Student: The target is a bacterial adhesin: MSLSSGSGDSGSASGTEGQSGADSSVPGRVQSRINVTNDGLDHIGDRHLDSTVNASQFTISESDLTNLLQNPNTVSTPVTRTIQSGNSINYVREVDAGHVVGTDKFNNYQPTSAMTVITDKYGNLVTAFPGKLK

The starting design is a 91-residue minibinder: QSEFLKGYLKEIRMDGGIFFLETPIGTLTMIDAKDSKESFVKQLFKFFKGEEKAIEAALDLMVKMADGKDKKRIKEIKKNAKKIVEELKNQ

Backbone model:
């Protein structure tokens, strides 16, 4: 089984039984997938792949970031936190990429291997950035 | 820390469309995503239990501390905030 087949298997394997969520309310759909949407990539591109913006900044390419977001290790990272957004809930993964991915504005712009990935209730990418969510 | 320490905010941090608000009653994290404009005001309304002064103070500080694209976005959200708060109070 290749990475793409593993991703499909990971989606199946990480059903409701695999969710870990701090709230215990994390749907299997959310834990089993990260759908890398154009809207999500645009959000990241406008804020965290643009060195003129005063924010945490990825130092890997958008192509490398897309691959990282689809990596089975990323997808299998437990969703442990939620963010309420009016009537919406967003779900947080704090991923260890295993290599430096960017700079962390809230840690004096130091390099970090940590990446926060945020998805909606359908598993669609909302945004991602270097560092941990405070 | 300024006027927000009068019981509305202890700290606010911003990181490219992501806002972390620490208050005496808890922490609120908000994301300025494509479809999130109304959601910002609704989140503040729910968080501050409809207290308009607190909502206005938070938005004012967010405008003051934001830069670039984020500042423009928050200013636009603030323009419509009073109307949205009024509508939410009538629900």
């Amino acid at each position: 089984m290749s990475l793409s087949s593993g991703s499909g298997d990971s989606g199946s394997a990480s059903g409701t039984e695999g969710q870990s969520g701090a709230d215990s309310s994390v749907p299997g759909r959310v834990q089993s997938r990260i759908n890398v949407t154009n809207d999500g990539l645009d959000h990241i591109g406008d804020r965290h792949l643009d060195s003129t913006v005063n924010a945490s900044q990825f130092t890997i390419s958008e192509s490398d970031l897309t691959n990282l977001l689809q990596n089975p290790n990323t997808v299998s990272t437990p969703v442990t936190r939620t963010i309420q957004s009016g009537n919406s809930i967003n779900y947080v993964r704090e991923v260890d990429a295993g290599h430096v991915v960017g700079t962390d504005k809230f840690n004096n712009y130091q390099p970090t291997s940590a990446m926060t990935v945020i998805t909606d209730k359908y598993g669609n990418l909302v945004t991602a950035f270097p560092g941990k969510l405070k | 820390q300024s006027e927000f320490l009068k019981g509305y905010l202890k700290e606010i941090r911003m990181d490219g469309g992501i806002f972390f608000l620490e208050t005496p009653i808890g922490t609120l994290t908000m994301i300025d995503a494509k479809d999130s404009k109304e959601s910002f005001v609704k989140q503040l309304f729910k968080f501050f239990k409809g207290e308009e002064k607190a909502i206005e103070a938070a938005l004012d500080l967010m405008v003051k501390m934001a830069d670039g694209k984020d500042k423009k976005r928050i200013k636009e959200i603030k323009k419509n905030a009073k109307k949205i708060v009024e509508e939410l109070k009538n629900q």

How does it sit on the target?

Tutor: It has no reliably predicted placement. All the structures and binding effects we discuss are inferred by computation, not observed.

Student: Each trial is compared with the best design so far, the baseline. What does the binder mutation E11Y do?

Tutor: E11, in strand 1, has no assignable contacts. The mutation is disfavored by the calculation. The binder remains unplaced, so contacts cannot explain why.

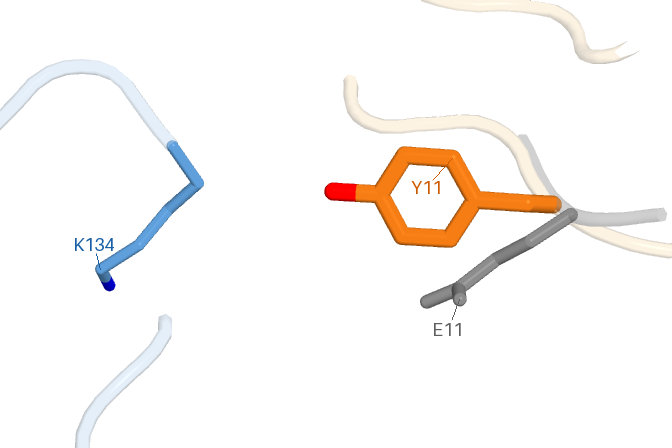
E11Y near target K134, with the old side chain gray, the new one orange and target residues blue. Only one of the repeated predictions is pictured each time, with dashes for its possible hydrogen bonds; the text goes by what most predictions agree on, which may be fewer bonds.

Student: What about D15N in strand 1 together with K34E in a loop?

Tutor: Neither old residue has a defined partner. The pair is a predicted gain and becomes the baseline. N15 packs against target A55 and F106 and hydrogen-bonds to target S56, including its backbone, while E34 grazes target R47. A neutral amide may suit that patch, and an acid may suit the arginine, but neither mutation can be credited separately.

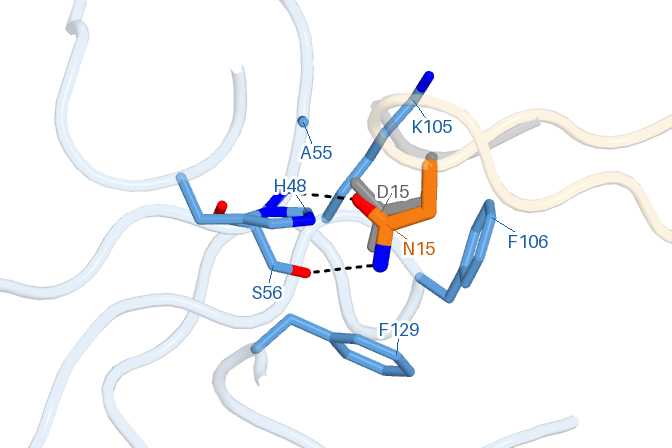
D15N with target H48, A55, S56, K105, F106 and F129.

Student: And T23D, in strand 2?

Tutor: T23 has no consistent target contact, yet the predicted loss is large. The placement becomes uncertain, for reasons the contacts don't reveal.

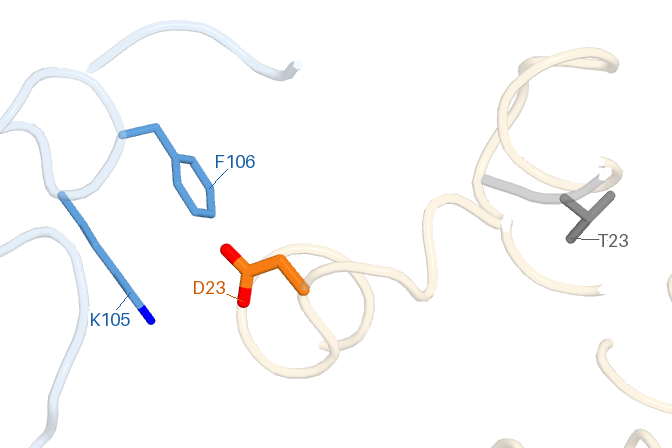
T23D overlaid on the baseline pose, near target K105 and F106.

Student: How does K69D fare in helix 3?

Tutor: K69 brushes target D46. Reversing its charge is expected to hurt. No dependable pose remains, perhaps because the two aspartates repel.

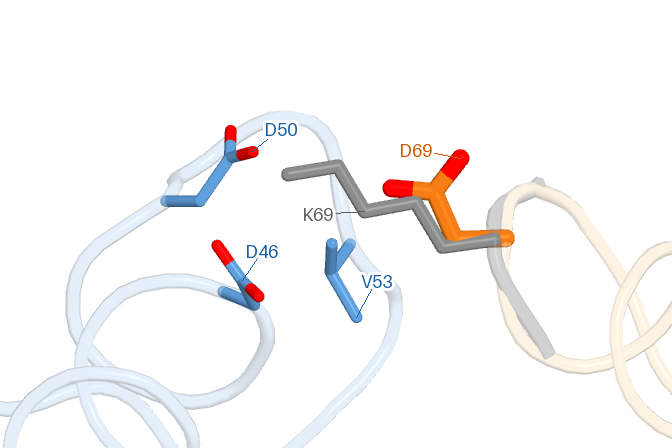
K69D overlaid on the baseline pose, near target D46, D50 and V53.

Student: What about Q43H, in helix 1?

Tutor: Q43 rests against target S85. The predicted effect is negative, and the pose becomes unclear. A rigid ring may fit here less well than a flexible amide.

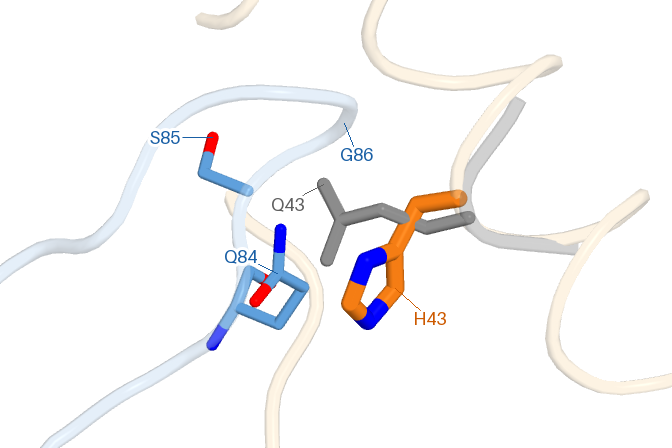
Q43H overlaid on the baseline pose, near target Q84, S85 and G86.

Student: In strand 1, what does R13D do?

Tutor: R13 lies against target F106. The mutation is strongly disfavored by the calculation, leaving no settled placement. A short acid probably cannot replace a long, positive side chain beside an aromatic ring.

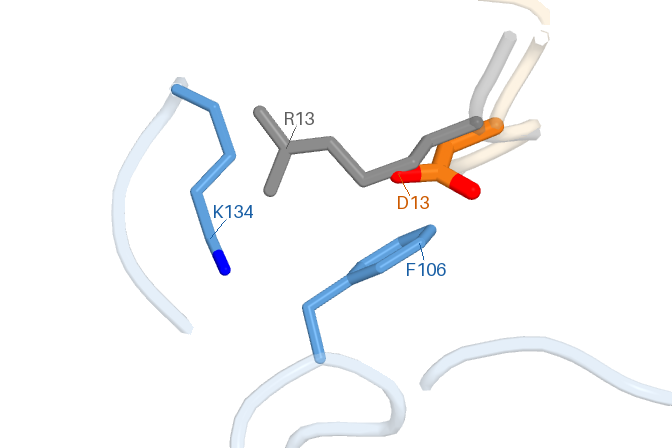
R13D with target F106 and K134.

Student: And R13K, at that same contact with target F106?

Tutor: It is computed to be about neutral, so the baseline keeps arginine. K13 still meets the ring, though binder T29 loses a hydrogen bond to target R81. Length, positive charge or both seem to matter here.

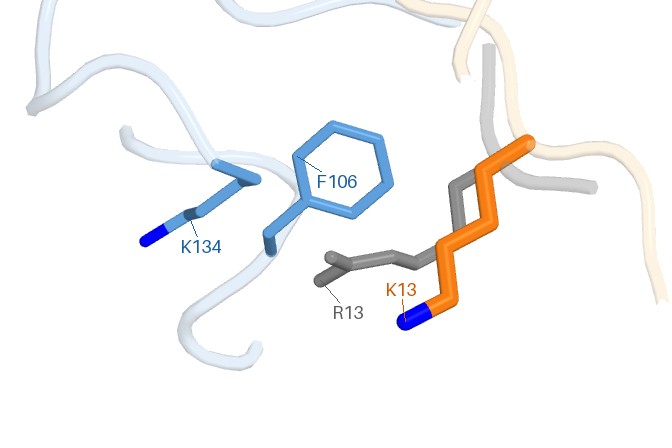
R13K with target F106 and K134.

Student: What happens with G17W and E34D together?

Tutor: Both original loop residues lightly touch target R47. The combination is a predicted loss, with no reliable pose. Tryptophan might crowd the loop, or aspartate might have too little reach; this trial cannot separate them.

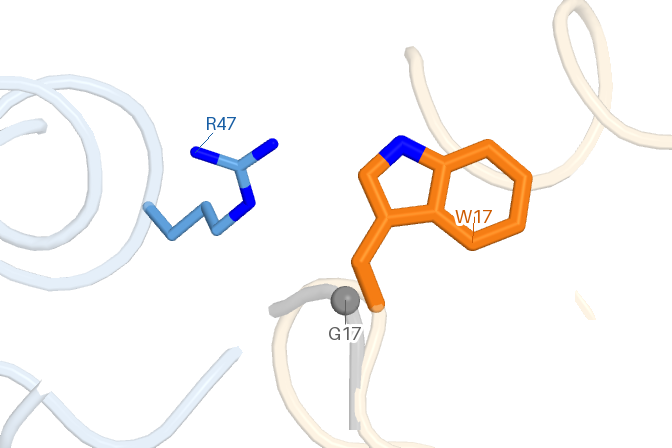
G17W with target R47.

Student: How about R13V?

Tutor: This replaces the arginine lying on target F106, and is expected to hurt greatly. The binder has no clear placement. Valine is short and uncharged, which suggests that hydrophobicity alone is not enough.

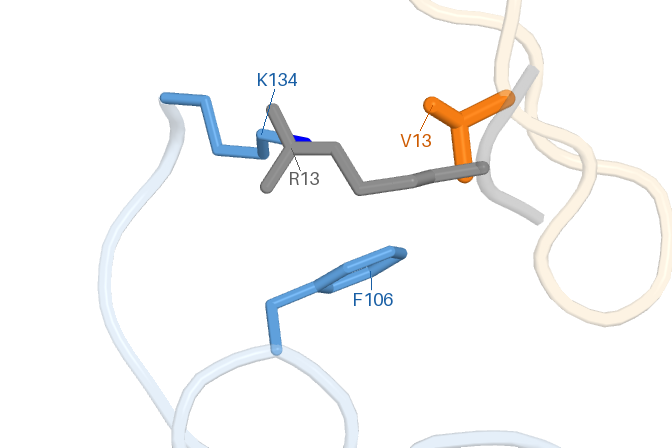
R13V with target F106 and K134.

Student: And Q43D?

Tutor: Replacing the glutamine against target S85 is computed to be very unfavorable, and the pose is unresolved. Together with histidine, this suggests a preference for glutamine's reach and neutral amide.

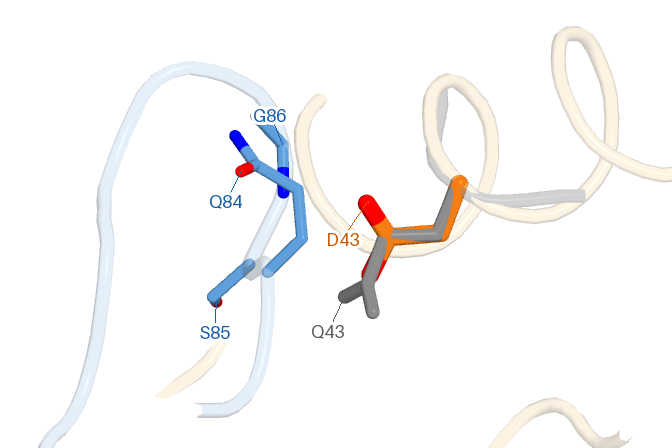
Q43D overlaid on the baseline pose, near target Q84, S85 and G86.

Student: What does E34I do?

Tutor: E34 only skims target R47, but the predicted effect is strongly negative. No trustworthy pose remains. Charge attraction may matter even without close contact, and isoleucine offers none.

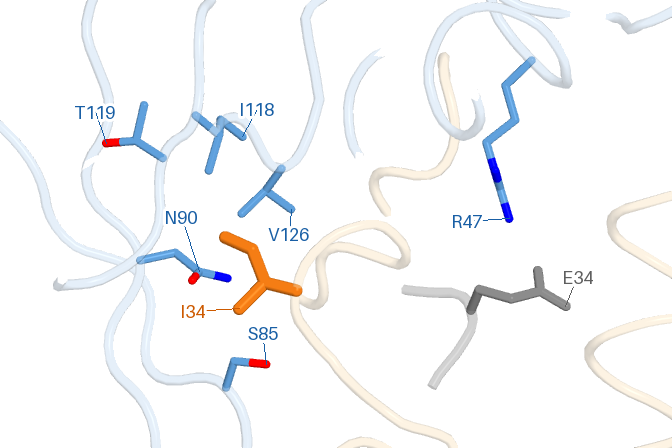
E34I overlaid on the baseline pose, near target R47, S85, N90 and I118.

Student: What about M14F, in strand 1?

Tutor: M14 hydrogen-bonds through its backbone to target K105. Phenylalanine is favored by the calculation and joins the baseline. That bond persists, while binder D67 gains a hydrogen bond to the backbone of target N54 and binder T29 loses its bond to target R81. The ring may steady the strand, though the unchanged local contact explains little.

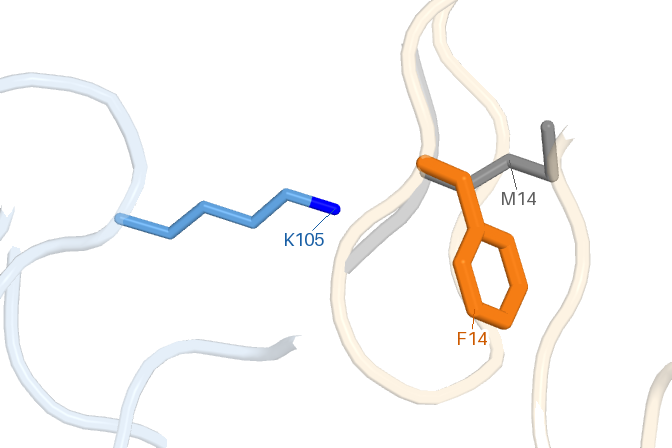
M14F with target K105.

Student: How does E11Y fare on this baseline?

Tutor: E11 has no lasting target contact. The mutation is a large predicted loss, and with the placement uncertain, there are no contacts to explain it.

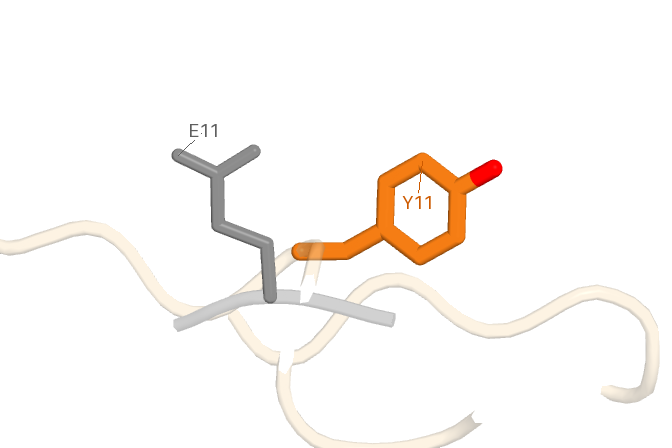
E11Y, with no target residue close enough to draw.

Student: And E38R, in helix 1?

Tutor: E38 has no regular partner on the target. The calculation is essentially indifferent, so the baseline stands. R38 finds no partner either, which may explain the tolerance, although binder D70 stops packing against target R47.

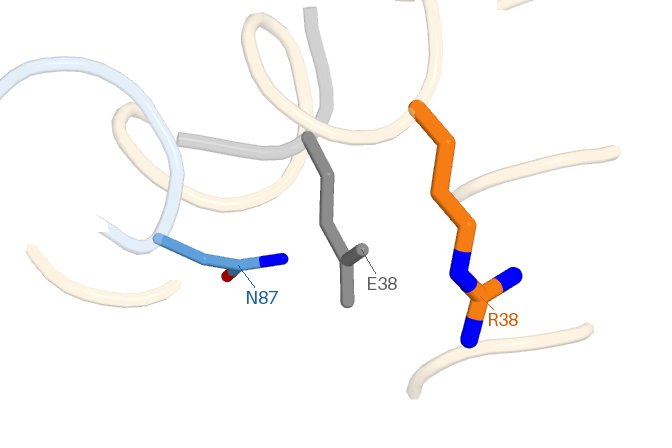
E38R with target N87.

Student: What about the loop mutation D35E?

Tutor: D35 grazes target G86 and N87. The predicted effect is negligible, and aspartate stays. The longer E35 reaches target S85 while binder D70 loses its contact with target R47, possibly an even trade.

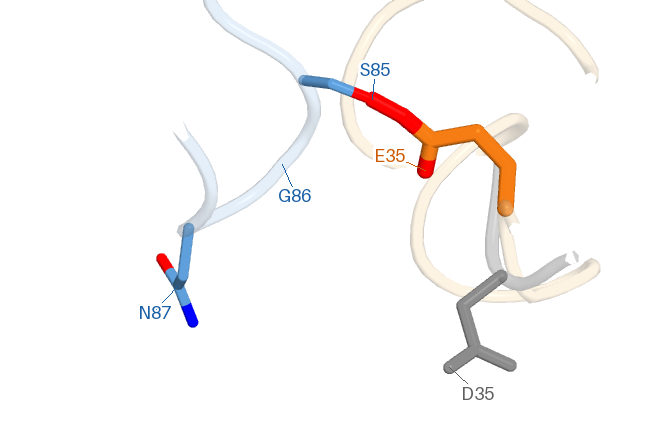
D35E with target S85, G86 and N87.

Student: And T27D, in strand 3?

Tutor: T27 makes no persistent target contact. The mutation is expected to help and is carried forward. D27 makes none either, but binder E34 gains a salt bridge with target R47, and binder Q43 a hydrogen bond to the backbone of target Q84. The benefit therefore looks indirect.

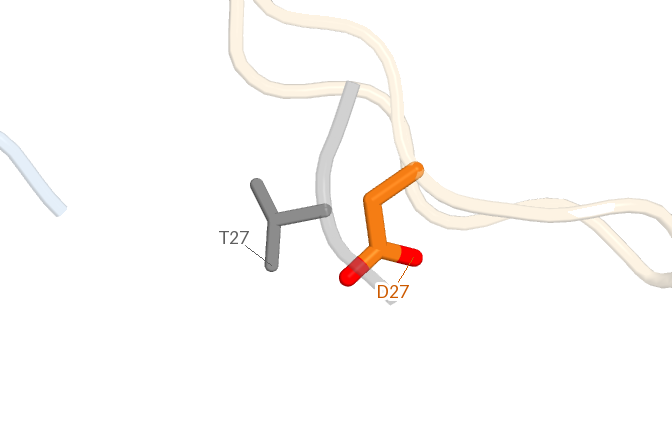
T27D, with no target residue close enough to draw.

Student: What does E11Y do with D27 in place?

Tutor: E11 still lacks a steady partner. Here the mutation is strongly favored by the calculation and enters the baseline. The pose shifts, and Y11 packs against target K134 and hydrogen-bonds to the backbone of target L133. Binder R13 gains a bond to that backbone too. Binder G16 moves its backbone hydrogen bond from target H48 to R47, binder I18 trades target F129 for H43, and binder F20 leaves target F106.

Only T27D distinguishes this from the previous E11Y trial, so tyrosine's effect depends on its background. Perhaps D27 makes the shifted pose accessible.

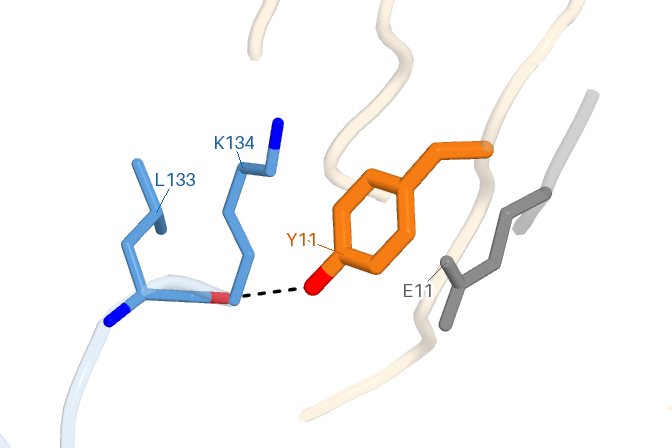
E11Y with target L133 and K134, the old binder overlaid on the new pose.

Student: Which design is best overall?

Tutor: The one carrying E11Y, M14F, D15N, T27D and K34E, a large predicted gain over the start with a confidently modelled interface: QSEFLKGYLKYIRFNGGIFFLETPIGDLTMIDAEDSKESFVKQLFKFFKGEEKAIEAALDLMVKMADGKDKKRIKEIKKNAKKIVEELKNQ

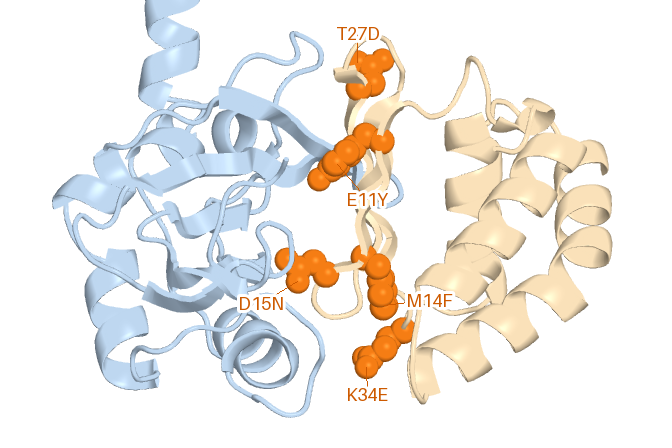
The whole final complex, with the target pale blue, the binder pale orange and side chains that differ from the start as orange spheres.

Student: What does this target want from a binder?

Tutor: The predictions favor a hydrophobic center held in register by backbone hydrogen bonds. Binder F20, L28 and M30 together cover target I83, I118 and L133. L28 and M30 also pair with the backbone of target Q84, while the binder backbone at F14, G16 and G26 bonds to target K105, R47 and R81, respectively. Acids meet the positive charges: binder E22 pairs with target R81 and K134, and binder D32 and E34 with target R47. The hydrophobic trio, G26, E22 and D32 are never varied, so their roles rest on the modelled structure alone.

Among the binder positions varied, the predictions favor a long, positive side chain at 13, phenylalanine at 14, glutamine at 43, and asparagine at 15 together with glutamate at 34. They also favor aspartate at 27, and tyrosine at 11 only once that aspartate is present. They disfavor short side chains at 13, isoleucine at 34, histidine at 43, aspartate at 23, 43 or 69, and G17W combined with E34D.